# Mutating a minibinder against a trigger factor domain protein

The target is the trigger factor C-terminal domain-containing protein from Candidatus Saccharibacteria.

Target sequence: MIKVDERFLAEVGLQNLPEPQKEALVAEIQVELENRVGEKMSEGMTPEQLEEFDGIMRKDRNVMIRFLSKLGDYRQDEIYQKLLQKYNVTEGTLEILGEYLSVKWIQLNRPDYAKVAQDIESEFKQEIIRSHDEIIEVLRQAEAQETATEPMPISV

Starting binder: MDEVSEKKVQEIRKLHLKRYIKSQYRKNGTPEEVKEMEKNIDKIVEEKFGDPEYMKKYEKKVKKWRKMGKVVKKELNDEVFKEYAFKN

Folding the sequences together gives this model.
């Protein structure tokens, strides 16, 4: 979900683009999906919530310790244990703790994240479908005027 | 990255900014303000894109949004996390 792959391209009618155009387009769609999801997730959040997430992403030790204290015994959490197994380690590193806390933060602050992502993806697919011919023409013109360079972004 | 690629990156950044500005007006503006914005959107985008302080604040927001969007993408697709996405 919100992963731009061949299935995604087929659903929006872009599966037959030449490989250089397809690669560039996939990258731009992926960036835009991530931006739109993050923007929507951030709506209604307090400055304190947003700073807490930012601190976790920076691996700020004080922020991470304070957030950990809200979780109870995280070492008993199934998700944390599965992460240790994934990385084949017995103790968390700063990187593993950061990954765990970012995931837990989303689950606790926006438990509707899967619905948000699903809605954004559906909306954006329809935007691409509606503008299909324009997107293809922009990519064709960009390629003809420049070497095999980056196409125009997909936006509405 | 050559000069042509750099120009393409700048046009992409302007298109993202254009979408953002429209969204902010539609959320926060009166119908009259939205209508005036739509008449002048390209001028507004050029003014804001040329404003270093505005762009600094805007790009800081975009970076934070994308970080959050990447975590959501991971939660939905990673074998460790994806089973929890629709339980609640």
């Amino acid at each position: 979900m919100i992963k731009v792959d061949e299935r995604f391209l087929a659903e929006v009618g872009l599966q037959n683009l030449p490989e250089p155009q397809k690669e560039a387009l996939v990258a731009e769609i992926q960036v835009e999906l991530e931006n739109r999801v993050g923007e929507k997730m951030s709506e209604g959040m307090t400055p304190e919530q947003l700073e807490e997430f930012d601190g976790i992403m920076r691996k700020d030790r004080n922020v991470m310790i304070r957030f950990l204290s809200k979780l109870g015994d995280y070492r008993q959490d199934e998700i944390y244990q599965k992460l240790l197994q994934k990385y084949n380690v017995t103790e968390g590193t700063l990187e593993i703790l950061g990954e765990y806390l970012s995931v837990k933060w989303i689950q606790l602050n926006r438990p509707d994240y899967a619905k948000v992502a699903q809605d954004i993806e559906s909306e954006f697919k329809q935007e691409i479908i509606r503008s299909h011919d324009e997107i293809i023409e922009v990519l064709r013109q960009a390629e003809a005027q420049e070497t095999a360079t980056e196409p125009m972004p997909i936006s509405v | 990255m050559d000069e042509v690629s750099e120009k393409k990156v700048q046009e992409i950044r302007k298109l993202h900014l254009k979408r953002y500005i429209k969204s902010q007006y539609r959320k926060n503006g009166t119908p009259e303000e939205v209508k005036e914005m739509e008449k002048n959107i390209d001028k507004i985008v050029e003014e804001k894109f040329g404003d270093p302080e505005y762009m600094k604040k805007y790009e800081k927001k975009v970076k934070k949004w994308r970080k959050m969007g990447k975590v959501v993408k991971k939660e939905l697709n990673d074998e460790v996390f994806k089973e929890y996405a629709f339980k609640n």

All structures and outcomes described here were computed, so they are plausible predictions that no measurement has confirmed.

## Helix 3 and the central hydrophobic patch

The first variant combined R19Q/M68Q/E75M. Binder R19 had formed salt bridges with target E32 and E39, M68 had nestled among target M41, M45, F53, W105 and I106, and E75 had lain against target V103 and I106 while hydrogen bonding to Y113. Predicted binding was essentially unchanged, and the starting design remained the incumbent. Q19 lost the salt bridges and M75 kept the packing without the hydrogen bond. Q68 held on to target F53 and gained a hydrogen bond to S42, which may have offset some losses.

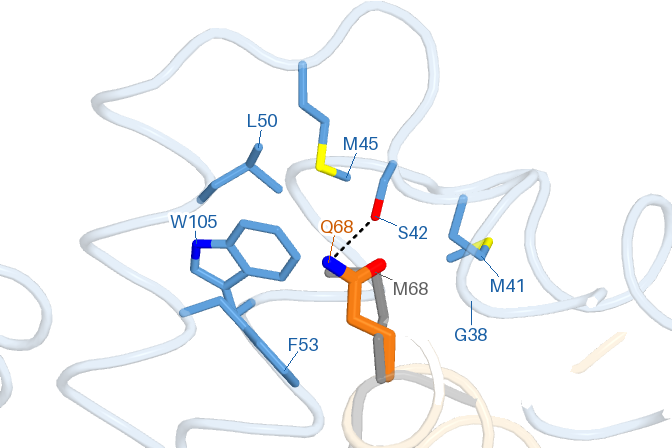
M68Q near target M41, S42 and F53, with the old side chain gray, the new one orange and target residues blue. Only one of the repeated predictions is pictured each time, with dashes for its possible hydrogen bonds; the text goes by what most predictions agree on, which may be fewer bonds.

V62L/E75Q changed a valine that had only grazed target N35, along with the glutamate bonded to target Y113. The pair was predicted to stabilize the complex and became the incumbent. The longer L62 rested against target N35, while Q75 kept its packing without the hydrogen bond. Binder L15 and K18 also engaged target E134. Better reach and one less negative charge near an acidic target may both have helped.

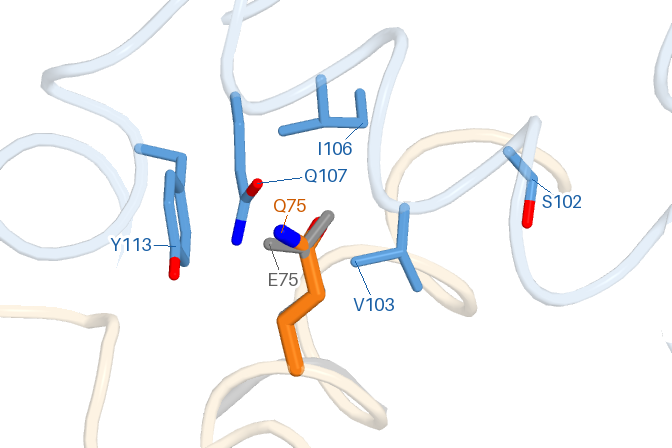
E75Q beside target V103, I106 and Y113.

In E11T/Q75F, the old residues had touched target V138 and the V103, I106 and Y113 cluster, respectively. Predicted binding was weaker than the incumbent's. F75 added target Q107 to its neighbors, but T11 found no lasting partner and helix 1 let go of target E134. Those losses may have outweighed anything the ring offered.

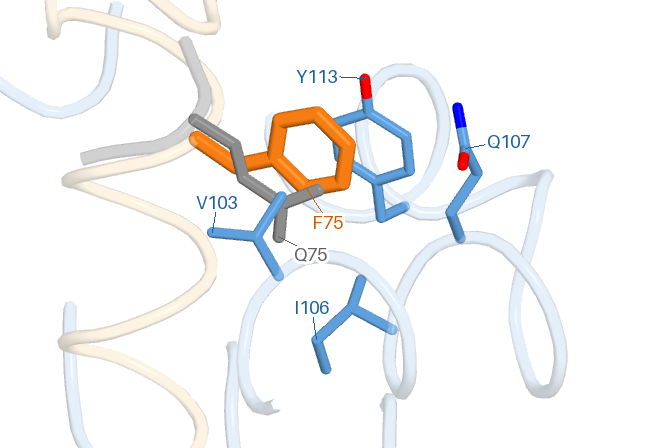
Q75F among target V103, I106, Q107 and Y113.

R13E/V71T replaced an arginine paired with target E28 and a valine surrounded by target F53, M57, S102 and V103. This was predicted to destabilize the complex. E13 now faced a like charge, and T71 lost target M57 and V103. Either repulsion or a hydroxyl in a mostly nonpolar site could account for the result.

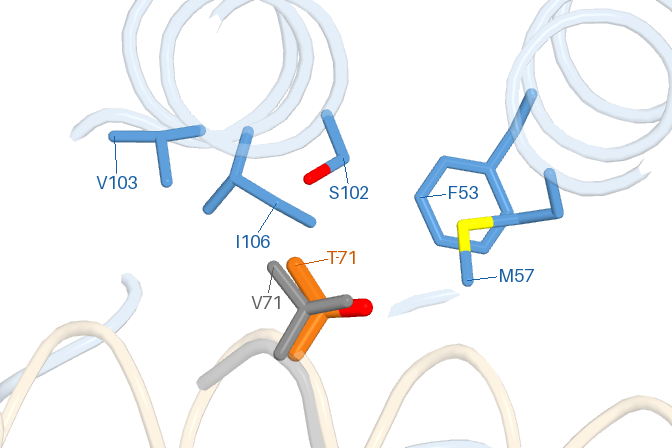
V71T with target F53, M57, S102 and V103.

## Around target E34 and N35

R66Y/Q75Y put tyrosines in place of R66, which had touched target V31 and paired with E34, and Q75, which had lain on target V103, I106 and Y113. Predicted binding weakened. Y66 still touched both partners, and its backbone hydrogen bonded to target N35, but the salt bridge was gone. Y75 left target I106 and Y113 to hydrogen bond with S102 and the E99 backbone. The new bonds apparently did not repay what was lost.

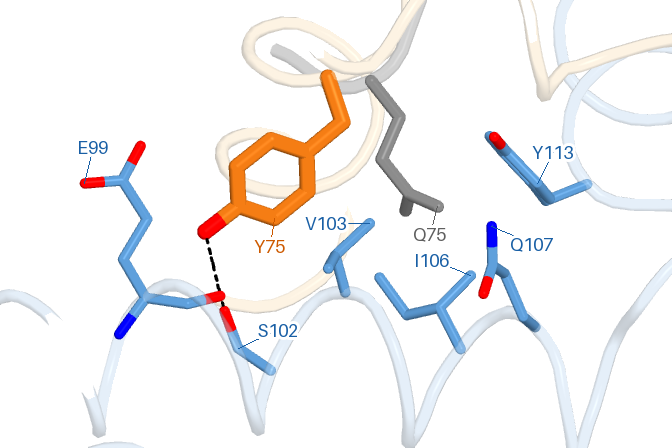
Q75Y with target E99, S102, V103, I106 and Y113.

R13A/G69R shortened the partner of target E28 and added a side chain where glycine had skimmed target E34, V37 and G38. The variant was predicted to destabilize the complex greatly. R69 paired with target E34 and touched V37, but binder positions 12 and 13 both lost target E28. That lost anchor is a plausible cause, and arginine may also have crowded the close approach that glycine allowed.

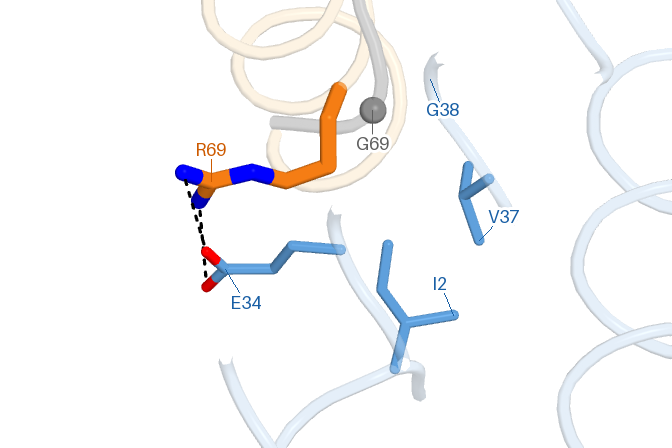
G69R facing target E34, V37 and G38.

L62Y/R66K/E83L altered the leucine on target N35, the arginine paired with target E34, and a loop glutamate paired with target K82. Predicted binding was much weaker. Y62 hydrogen bonded to target E32 and N35, yet K66 met N35 instead of E34, and L83 only brushed target K82. The broken salt bridges probably contributed, since even lysine, with the same charge, did not reproduce arginine's pairing here.

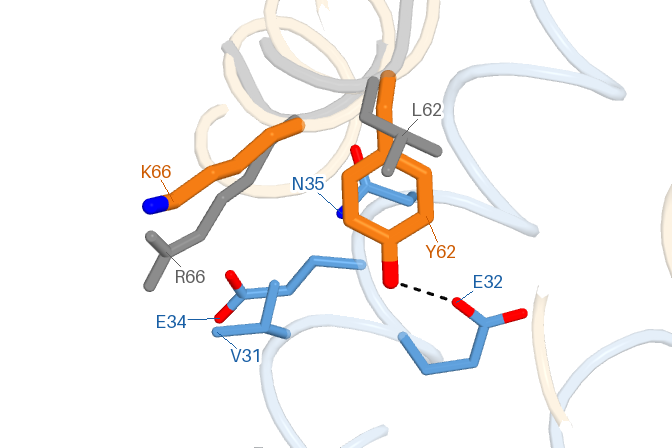
R66K and L62Y near target V31, E32, E34 and N35.

M68F/K73E changed the methionine in the target's central hydrophobic patch and a lysine that had touched target I2 and paired with E34. The complex was predicted to be less stable. F68 retained methionine's neighbors and added target G38, S42 and L50, whereas E73 kept only I2. The charge reversal may have masked useful packing, or the rigid ring may have fitted poorly.

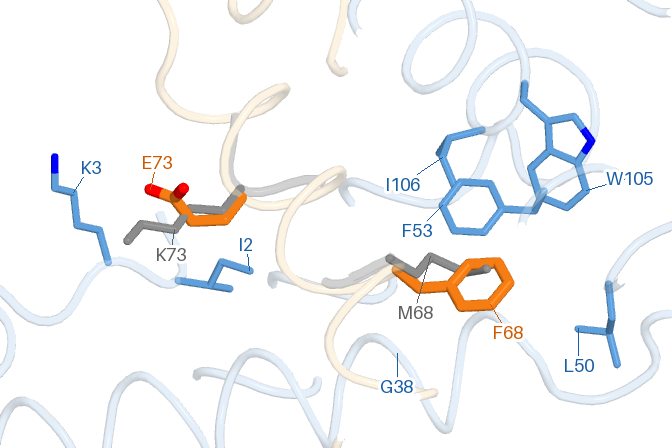
M68F and K73E with target I2, G38, L50, F53 and W105.

W65Q/Q75Y replaced the tryptophan lying across target N35, G38 and E39, plus the glutamine on target V103, I106 and Y113. Predicted binding fell sharply. Q65 lost target N35, and Y75 again abandoned I106 and Y113 for the E99 backbone. Target G38 has no side chain, so it likely leaves a shallow hollow that a broad indole ring covers better than glutamine.

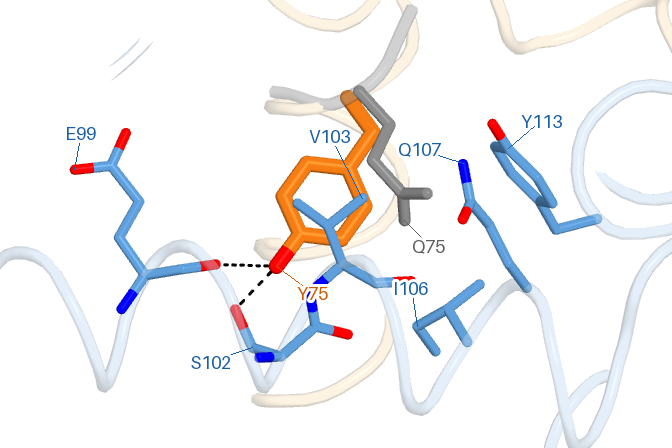
Q75Y amid target E99, S102, V103, I106 and Y113.

E3R/S5M/L62F changed a glutamate near target E146, a serine just reaching target P20 and A24, and the leucine on target N35. Together they were predicted to destabilize the complex severely. R3 had no stable partner, M5 grazed target Q21, and F62 spread from target N35 onto E39. Binder R19 lost target R36 and its salt bridge to E39. The ring may have displaced it, though the contacts do not clearly explain so large a loss.

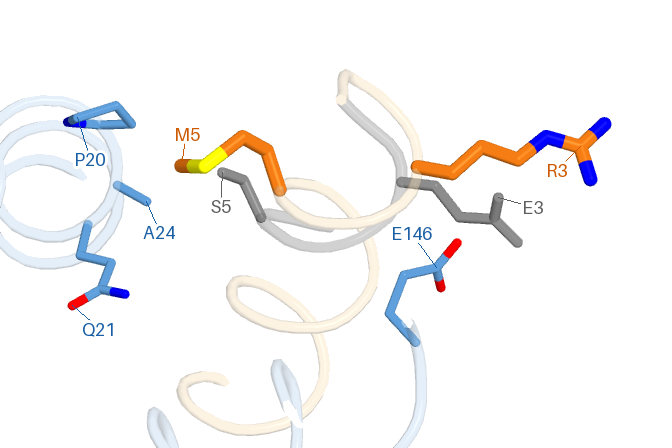
S5M and E3R near target P20, Q21, A24 and E146.

## The flanks of the central patch

In L76F/D78K/N88R, the leucine had sat among target M1, Y113 and A114, the aspartate had paired with target K86, and the asparagine had lacked a regular partner. Predicted binding was weaker. F76 reached target I2, A117 and Q118 but left Y113, K78 lost the salt bridge, and R88 remained unengaged. Binder N77 also lost its hydrogen bond to the target M1 backbone, suggesting that the end of helix 3 had been disturbed.

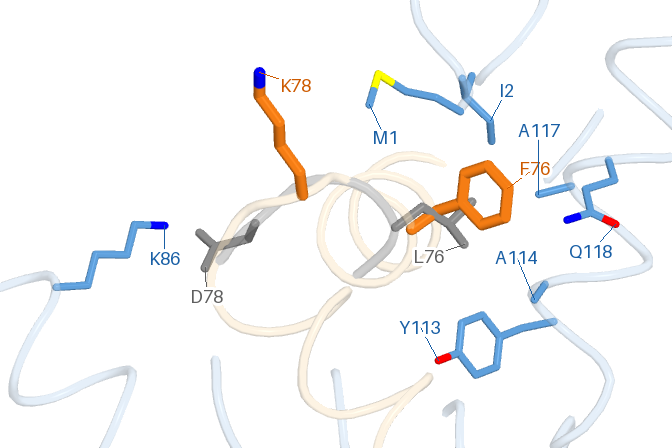
L76F and D78K with target M1, K86, Y113, A114 and A117.

W65H/L76Y exchanged the tryptophan over target N35, G38 and E39 and the leucine beside target M1, Y113 and A114. A large destabilization was predicted. The smaller H65 no longer reached target N35, and Y76 traded target Y113 for A117. Both aromatic replacements at binder position 76 had thus lost Y113, which suggests that leucine's shape suited the site better.

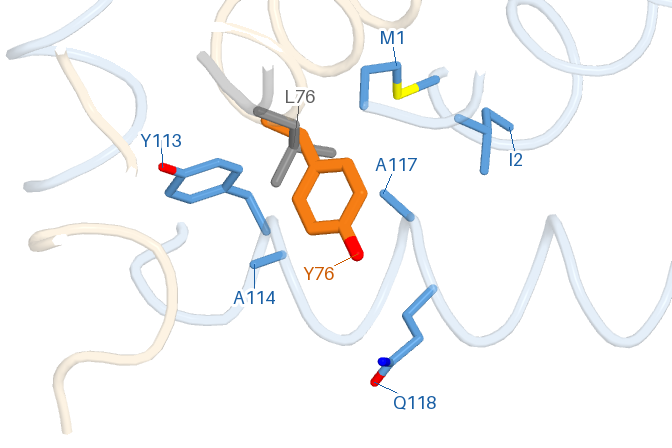
L76Y among target M1, Y113, A114 and A117.

W65E/Q75M revisited the same tryptophan and the glutamine against target V103, I106 and Y113. Predicted binding was far weaker than the incumbent's. M75 preserved that packing, while E65 lost target N35 and placed an acid beside E39. Methionine at 75 had appeared earlier in a variant with no net change, making the loss of tryptophan the likelier cause.

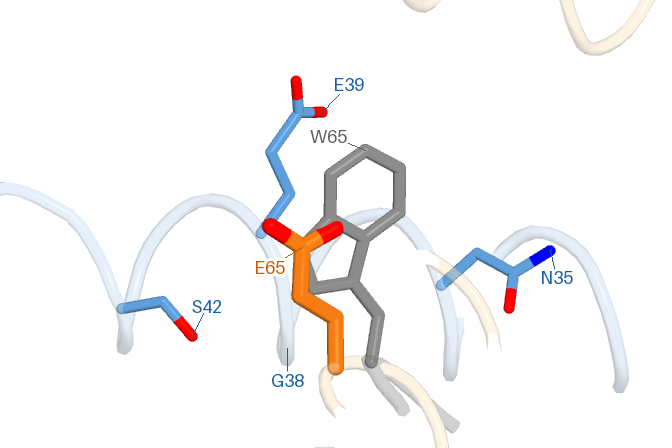
W65E over target N35, G38, E39 and S42.

## Helix 1 and the edges of helix 3

V4A/K8F/K70E changed a valine on target E146, a lysine lying along target Q21, L139, A142 and E143, and another lysine touching target E34. Predicted binding was stronger, and this variant became the incumbent. A4 still touched target E146, and F8 settled among target Q21, L25, I135, V138 and L139. Burying a ring in this largely nonpolar site plausibly outweighed the repulsion between binder E70 and target E34, although no mutation was tested alone.

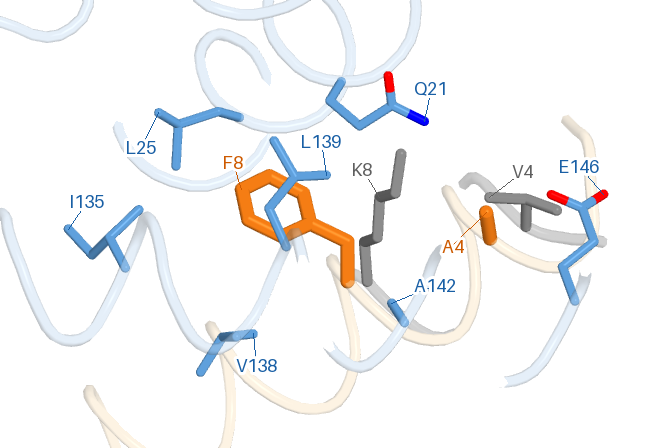
K8F and V4A with target Q21, L25, I135, V138, L139 and E146.

W65Q/K67I replaced the tryptophan spanning target N35, G38 and E39 and a lysine paired with target D54. The pair was predicted to destabilize the complex and was not kept. I67 found target F53 and M57 at the cost of the salt bridge, and Q65 retained only E39. The added hydrophobic contact apparently could not make up for those losses.

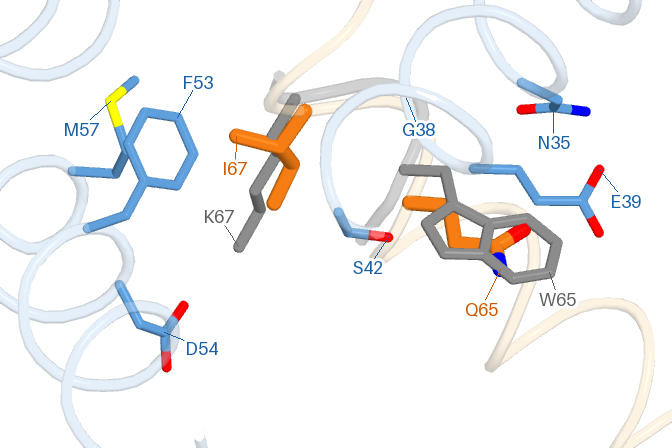
W65Q and K67I near target N35, G38, E39, F53, D54 and M57.

## The interface as a whole

The best design carried V4A/K8F/V62L/K70E/E75Q. Its predicted binding was much stronger than that of the starting design, and its interface was modelled with confidence.

Final binder: MDEASEKFVQEIRKLHLKRYIKSQYRKNGTPEEVKEMEKNIDKIVEEKFGDPEYMKKYEKKLKKWRKMGEVVKKQLNDEVFKEYAFKN

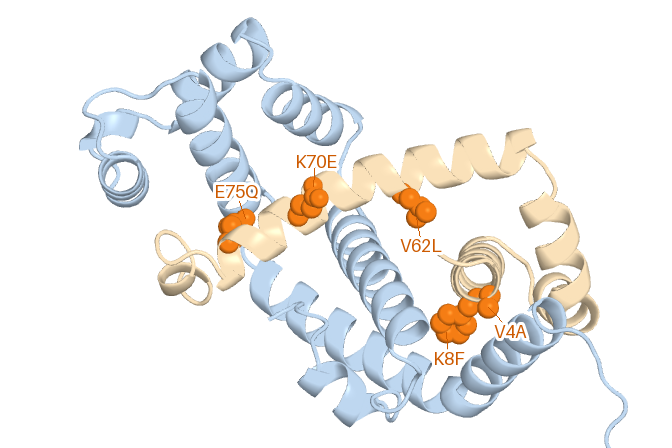
The final complex, with the target pale blue, the binder pale orange and side chains that differ from the start as orange spheres.

The predictions favored a binder whose helix 3 laid a hydrophobic face on the target. Binder W65 covered target N35, G38 and E39, binder M68, V71 and V72 filled the patch around target M41, F53 and I106, and binder L76 sat by target Y113. Moderately sized side chains were preferred nearby, with leucine at 62 and glutamine at 75. On helix 1, the best design set an aromatic F8 against target L25, I135, V138 and L139.

Around this core, the predictions favored keeping binder R13, R66, K67 and K73 opposite target E28, E34 and D54, and binder D78 and E83 opposite target K86 and K82. They disfavored variants that shrank W65, put aromatic rings at 62, 68, 75 or 76, introduced arginine at 69 or threonine at 71, or broke those charge pairs. Because mutations always came in groups, each preference is an inference, but extra contacts seldom compensated for giving up established packing or a salt bridge.